# Designing a minibinder against the Spo0A C-terminal domain

The target is a sporulation initiation factor Spo0A C-terminal domain-containing protein from Bacillota.

Target sequence: MDDITSILFRLGITPNLKGFDSIKQGISLIIADKSKYHQITKSLYPDIAKITGSTPGRVERSIRYAISVAIRADYEDEMQKIIGITPYKCRITNSEFMFTVAQVIEEGRRNVCKN

Starting binder: MSKAERRVAQDAFDLIEANPNDPKARRYKAEMLLQLLVELEPEHEPIFARIDSMSEEEVIAAVAFVRRKLS

The two are predicted to dock like this:
């Protein structure tokens, strides 16, 4: 099981959700070229949609739903622990989630600082 | 339907009911309810794919439809 899938499972995002593949592909795209995806709506959603055979609107909705389900499944504490996001303000954006998870994975792959 | 999915649906219904004169809030939460329905019953994807083109009356009807499906 790859590291993207593993962290998504720990965050309560599972393959039965339609947004799962979109989130996984989006994180992979961000890791490959972070500067290209600085503005998520203009670049990331269209590229995810191409890969998954969907539309940007469906991609956005399915990602938003998957994150909402994870929050309501009481994964808020895991989100704080693993990616440092505090969803008690009612909301995390798709962008905040996707870029933060991508950052955590990149740091883990680089074995960030043996300090 | 999972407990988390029920909570997501109830949150959306509650927000719509609390803001009866806010069509932007209603449409935003209707999008979440439609996504939930599609997750459970994929055959509804074409009906709700164009929520942006629905009139206010159609959005209200869509919310009521999802409520009946989930009851």
């Amino acid at each position: 099981m790859d590291d993207i899938t593993s962290i998504l499972f720990r965050l309560g995002i599972t393959p039965n959700l339609k947004g799962f593949d979109s989130i996984k592909q989006g994180i992979s795209l961000i890791i490959a070229d972070k500067s290209k995806y600085h503005q998520i709506t203009k670049s990331l959603y269209p590229d995810i949609a191409k890969i998954t055979g969907s539309t940007p609107g469906r991609v956005e909705r399915s990602i938003r739903y998957a994150i909402s389900v994870a929050i309501r499944a009481d994964y808020e504490d895991e989100m704080q622990k693993i990616i440092g996001i505090t969803p008690y303000k009612c909301r995390i954006t798709n962008s905040e989630f996707m870029f933060t998870v991508a950052q955590v994975i990149e740091e883990g792959r680089r074995n960030v600082c043996k300090n | 339907m999972s407990k988390a999915e029920r909570r997501v649906a109830q949150d959306a219904f509650d927000l719509i009911e609390a803001n009866p004169n806010d069509p932007k809030a209603r449409r935003y939460k209707a999008e979440m309810l439609l996504q939930l329905l599609v997750e459970l019953e994929p055959e509804h994807e074409p009906i709700f794919a164009r929520i942006d083109s629905m009139s206010e009356e159609e959005v209200i009807a869509a919310v009521a439809f999802v409520r009946r499906k989930l009851s």

All structures and binding effects here are computed predictions, not measurements.

## The first two binder helices and target Tyr65

The starting binder is our first template. Glu5Arg/Arg7Phe/Asp11Asn alters its first helix, where Glu5 hydrogen-bonds to target Tyr65, Arg7 contacts target Arg72 and Asp74, and Asp11 forms a salt bridge with Arg72. Per the model, this mutant probably impairs recognition severely. No reliable pose emerges, and the three mutations cannot be judged separately.

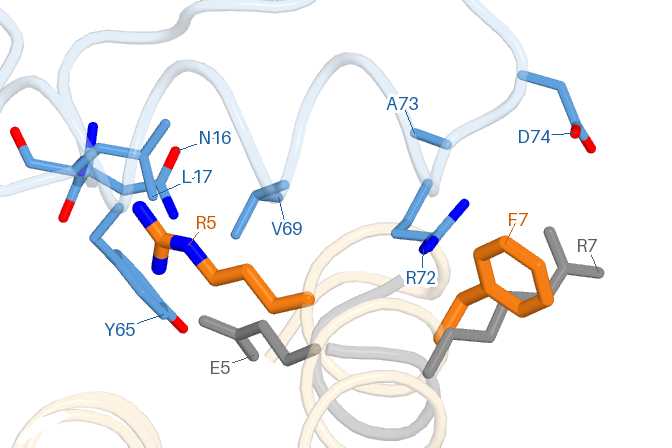
Arg7Phe and Glu5Arg on the template's pose near target Tyr65, Arg72 and Asp74, with old side chains gray, new ones orange and target residues blue. Throughout, dashed lines are the polar contacts of just the one model drawn; a bond that most other predictions lack is treated as absent in the text.

Glu39Ile replaces a second-helix glutamate that hydrogen-bonds to the backbone of target Lys18 and lies against Lys18 and Tyr65. With it, the binder's predicted hold loosens sharply. Its placement becomes uncertain, plausibly because an isoleucine side chain cannot make that bond.

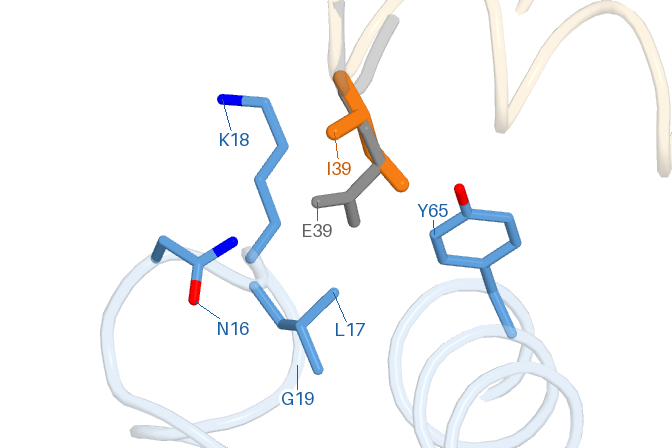
Glu39Ile overlaid on the template near target Lys18 and Tyr65.

Glu39Lys reverses the charge at the same contact. Were the binder to take it on, the expected result would be a large loss of binding. Again no pose is dependable. Neither replacement offers a hydrogen-bond acceptor, which the target backbone seems to need here.

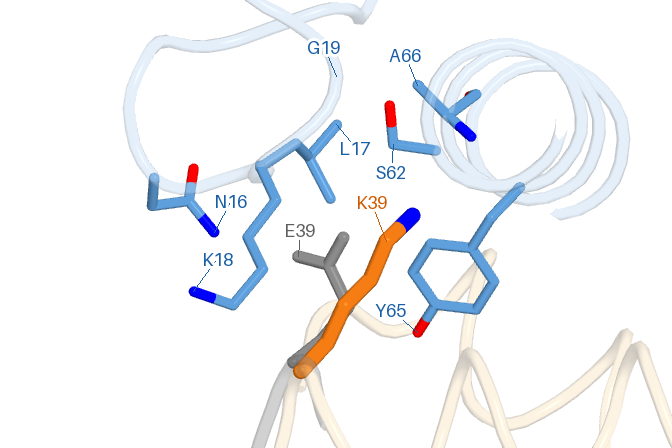
Glu39Lys overlaid on the template near target Lys18 and Tyr65.

Glu5Pro removes the side chain that hydrogen-bonds to target Tyr65. The model suggests greatly impaired recognition and finds no convincing arrangement. Proline cannot supply the bond and may also distort the helix.

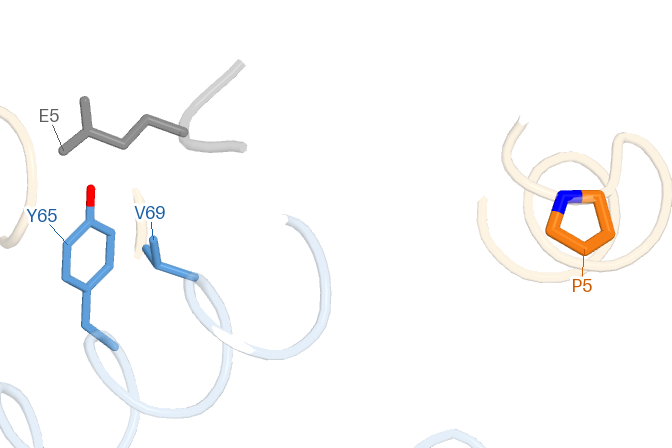
Glu5Pro on the template's pose beside target Tyr65 and Val69.

## Around target Arg61, Arg64 and Arg72

Arg7Leu/Phe48Leu/Ala49Ile spans the first and third helices. Binder Arg7 hydrogen-bonds to the backbone of target Arg72 and pairs with Asp74; Phe48 has no stable contact, and Ala49 grazes target Arg58 and Arg61. With these mutations, the predicted hold tightens greatly, and the mutant becomes the template. Leu7 rests on Arg72 without the polar bonds, Leu48 meets Arg61, and Ile49 only brushes Arg58. The new packing at 48 may help, but no mutation is tested alone.

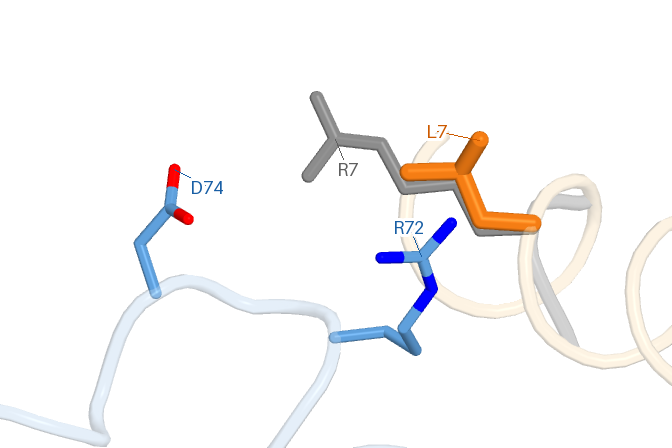
Arg7Leu beside target Arg72 and Asp74.

Leu7Met/Asp11Lys changes a packing partner and the salt-bridge partner of target Arg72. Adopting it would bring a large predicted loss of binding. The pose is unresolved, perhaps because Lys11 would repel the arginine, although Met7 may contribute.

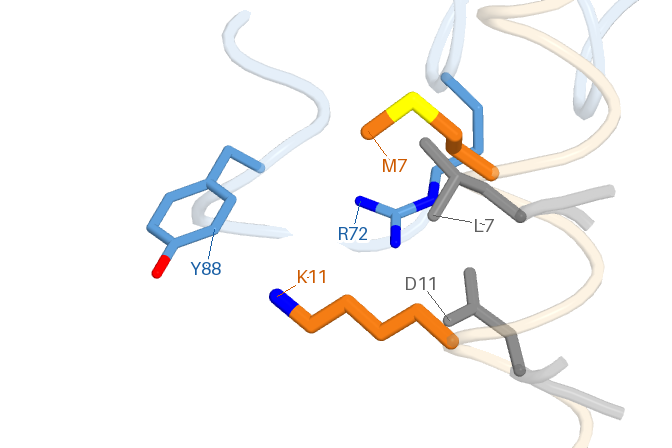
Asp11Lys and Leu7Met on the template's pose near target Arg72 and Tyr88.

Tyr28Glu replaces a second-helix ring lying against target Arg64. Per the model, it probably enhances recognition, and it is carried forward. Glu28 has no lasting target contact, but binder Glu5 gains packing against target Tyr65 and Val69, as does Asp11 against target Arg72. Added negative charge may suit this arginine-rich surface, or the binder may seat better without the ring.

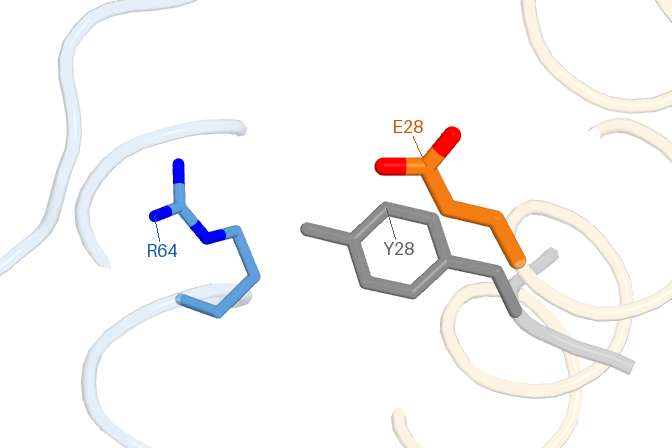
Tyr28Glu near target Arg64.

Asp11Leu/Glu31Lys removes two acids: Asp11 pairs with target Arg72, while Glu31 touches target Arg61 near the like-charged Glu60. The modelled hold loosens greatly, leaving no trustworthy pose. Any relief of repulsion from Glu60 is presumably outweighed by losing negative charge beside the arginines.

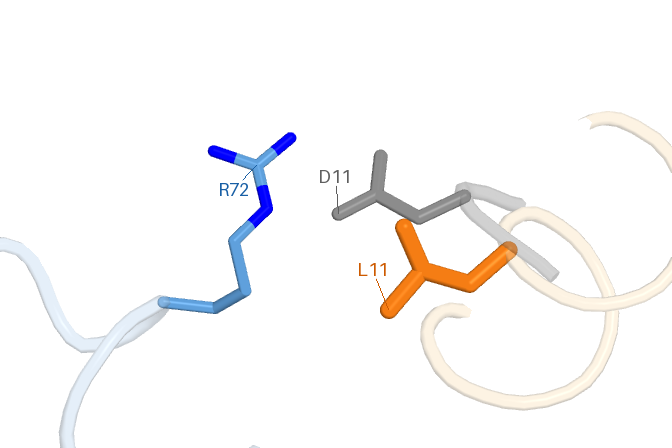
Asp11Leu overlaid on the template beside target Arg72.

## Target Tyr65 and its flanks

In Ser2Thr/Glu17Lys/Leu36Ala, only Leu36 starts with a steady contact, against target Tyr65. Were the binder to take on all three, we would expect essentially no change in binding, so the template stays. Ala36 still meets Tyr65, suggesting that a small side chain suffices. Thr2 grazes target Asn16, Lys17 finds no stable partner, and binder Ala4 loses contact with target Arg72.

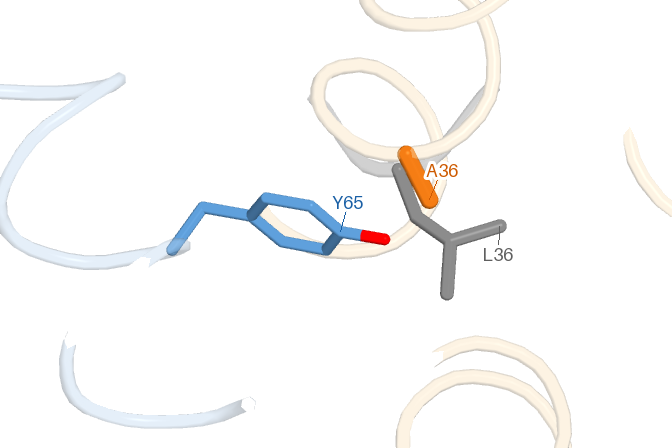
Leu36Ala beside target Tyr65.

Glu5Lys/Asp11Pro/Leu36Lys changes two neighbors of target Tyr65 and the acid paired with target Arg72. Per the model, recognition probably suffers badly. No clear pose forms; added positive charge and a proline within the helix are both plausible causes.

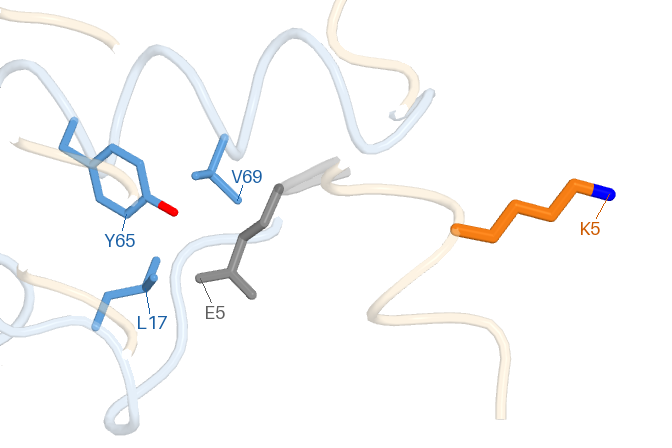
Glu5Lys on the template's pose near target Leu17, Tyr65 and Val69.

Ala4Trp/Val38Ser/Glu45Asp involves all three helices. Ala4 sits against target Arg72 and Ala73, Val38 skims target Lys18, and Glu45 pairs with target Arg58. With this mutant, the predicted hold is far looser. Yet Trp4 keeps the same partners, Ser38 hydrogen-bonds to Lys18, and Asp45 bridges Lys18 and Arg58. Although binder Glu5 loses target Val69, the contacts do not explain so large a drop.

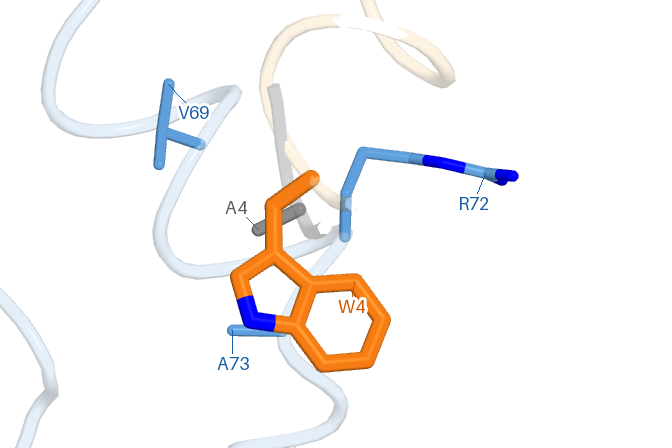
Ala4Trp beside target Val69, Arg72 and Ala73.

Ala4Tyr/Gln35Tyr/Glu39Met alters the same alanine, the glutamine lying across target Arg61 and Tyr65, and the glutamate bonded to target Lys18. The computed result is a large loss of binding, with no reliable placement. This fits the earlier Glu39 mutants, though either new ring might also crowd the interface.

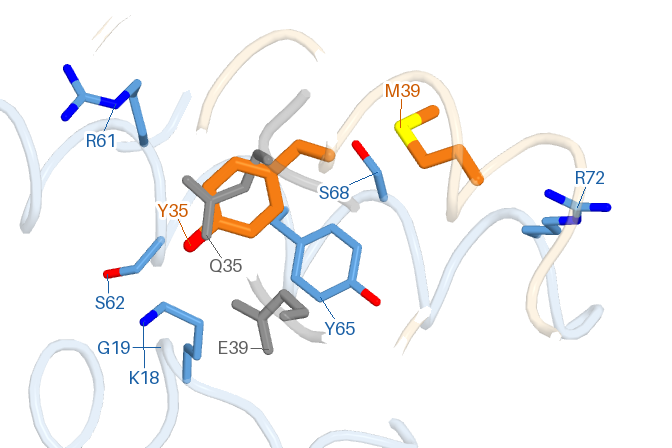
Gln35Tyr and Glu39Met near target Lys18, Arg61 and Tyr65.

Leu7Arg restores the starting residue where leucine leans on target Arg72. Per the model, it probably leaves recognition intact, and the template keeps leucine. Arg7 regains its bonds to the Arg72 backbone and target Asp74, perhaps offset by the cost of shedding water. The earlier gain therefore probably came from positions 48 and 49, singly or together.

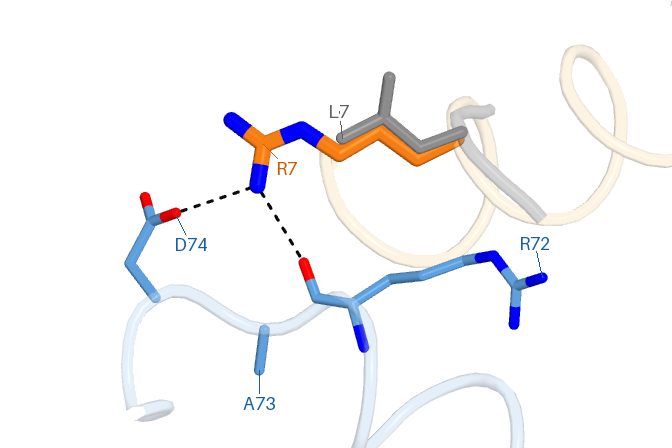
Leu7Arg beside target Arg72, Ala73 and Asp74.

## The third binder helix and its neighbors

Leu36Ile/Glu45Tyr changes a contact with target Tyr65 and the salt bridge to target Arg58. With this pair, the predicted hold weakens drastically, and the pose is uncertain. Losing the acid may matter, as may fitting a beta-branched side chain at 36.

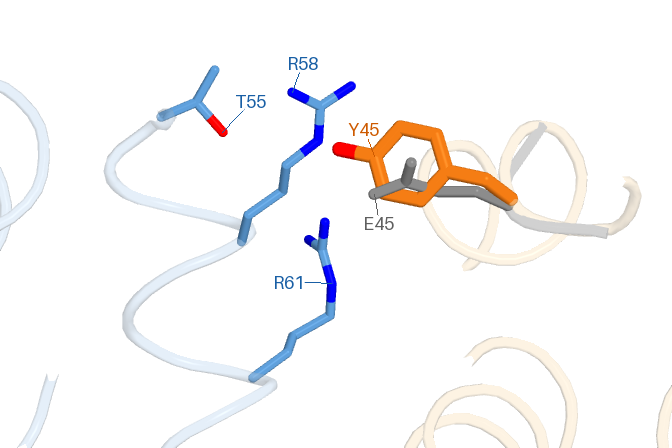
Glu45Tyr on the template's pose near target Thr55, Arg58 and Arg61.

Leu36Ala/Ile49Asp shortens the leucine against target Tyr65 and replaces an isoleucine that now just reaches target Arg61. The expected result is improved binding, and this mutant becomes the template. Ala36 retains Tyr65, while Asp49 forms salt bridges with target Arg58 and Arg61, and binder Glu45 gives up its own. Binder Val8, Gln35 and Val38 gain packing. Since Leu36Ala appeared in a neutral mutant, Asp49 is the likelier cause, though it is not isolated.

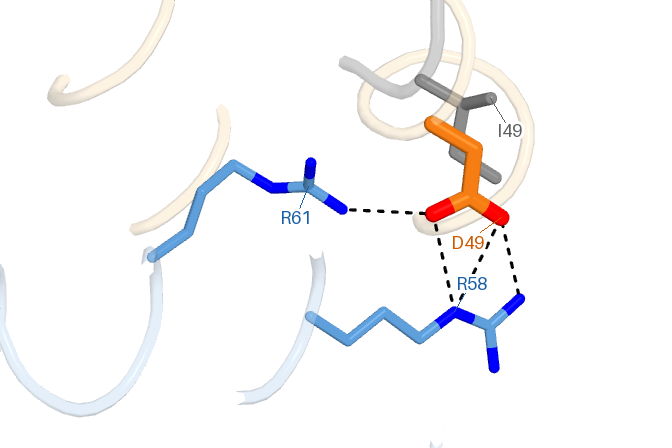
Ile49Asp beside target Arg58 and Arg61.

Glu45Ser shortens a residue that now merely rests against target Arg58. Per the model, recognition is probably unaffected, and the template stands. Ser45 hardly reaches Arg58, suggesting that this acid is dispensable once Asp49 is present.

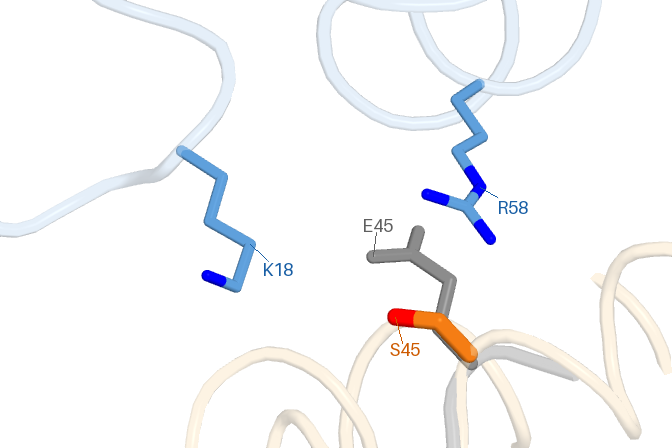
Glu45Ser near target Lys18 and Arg58.

Glu45Leu puts a hydrophobic side chain at the same contact. With it, the predicted hold is about unchanged, so Glu45 stays. Leu45 lies against target Arg58, and binder Glu31 gains a salt bridge to target Arg61. Charge at 45 again appears optional in this template.

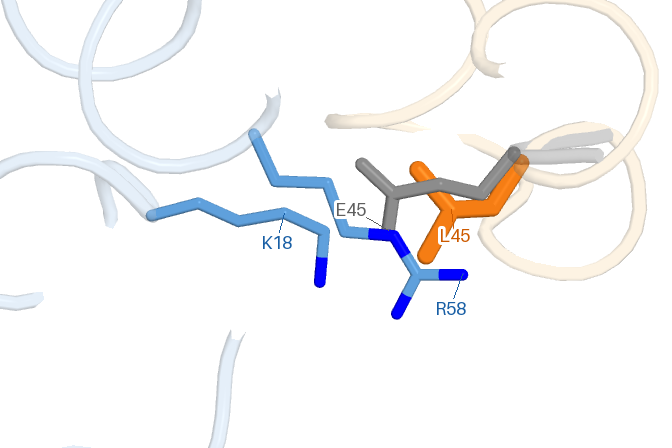
Glu45Leu near target Lys18 and Arg58.

Val38Glu/Pro42Trp replaces two residues touching target Lys18. Were the binder to adopt it, a large loss of binding would be expected. Glu38 touches Lys18 without forming a salt bridge, Trp42 makes no stable contact, and binder Val8 loses target Tyr65. Removing the proline may disturb the start of the third helix, but the two effects cannot be separated.

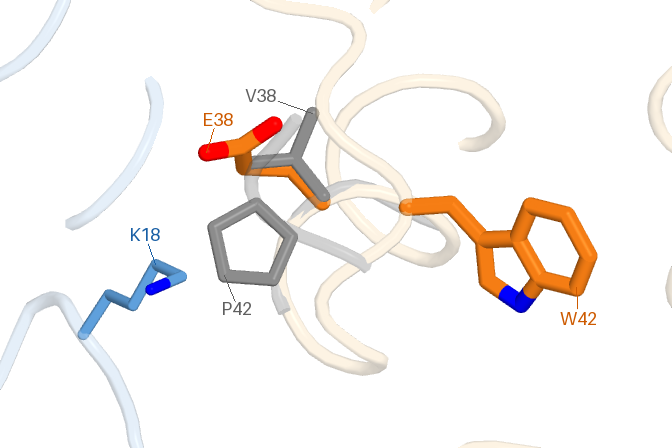
Val38Glu and Pro42Trp near target Lys18.

## The whole interface

The best design carries Arg7Leu/Tyr28Glu/Leu36Ala/Phe48Leu/Ala49Asp. It has a confidently modelled interface and is predicted to bind far better than the start.

Final binder: MSKAERLVAQDAFDLIEANPNDPKARREKAEMLLQALVELEPEHEPILDRIDSMSEEEVIAAVAFVRRKLS

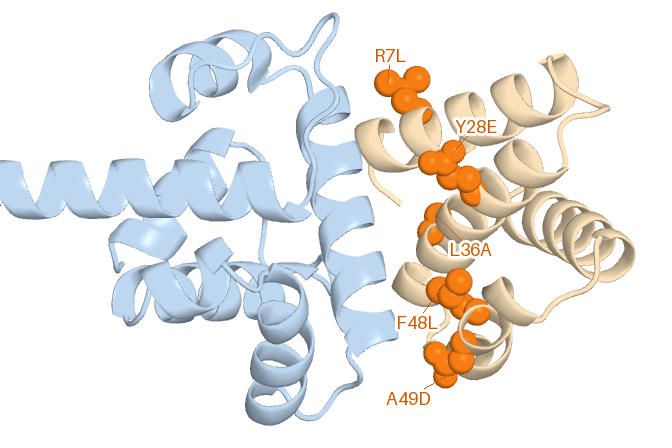
The final complex, with the target pale blue, the binder pale orange and side chains that differ from the start as orange spheres.

The predictions favor acids facing this basic surface: binder Asp11 at target Arg72, Asp49 at target Arg58 and Arg61, and Glu39 at the backbone of target Lys18. Glutamate is also preferred to tyrosine at 28, even without a steady contact. Around target Tyr65, the favored design keeps a hydrogen bond from Glu5 and packing from Val8, Met32, Gln35 and a small Ala36. Modest nonpolar side chains complete the site, with Ala4 on target Arg72 and Ala73, Leu48 on target Arg61, and Val38 and Pro42 on target Lys18.

Binder position 7 accepts leucine or arginine, and 45 accepts serine or leucine once Asp49 is present. The predictions argue against replacing Glu39 or putting proline in the first helix. Less certainly, because the evidence comes from combined mutations, they disfavor losing Asp11, adding positive charge at 5, 11 or 31, and placing large aromatic rings at 4, 35, 42 or 45.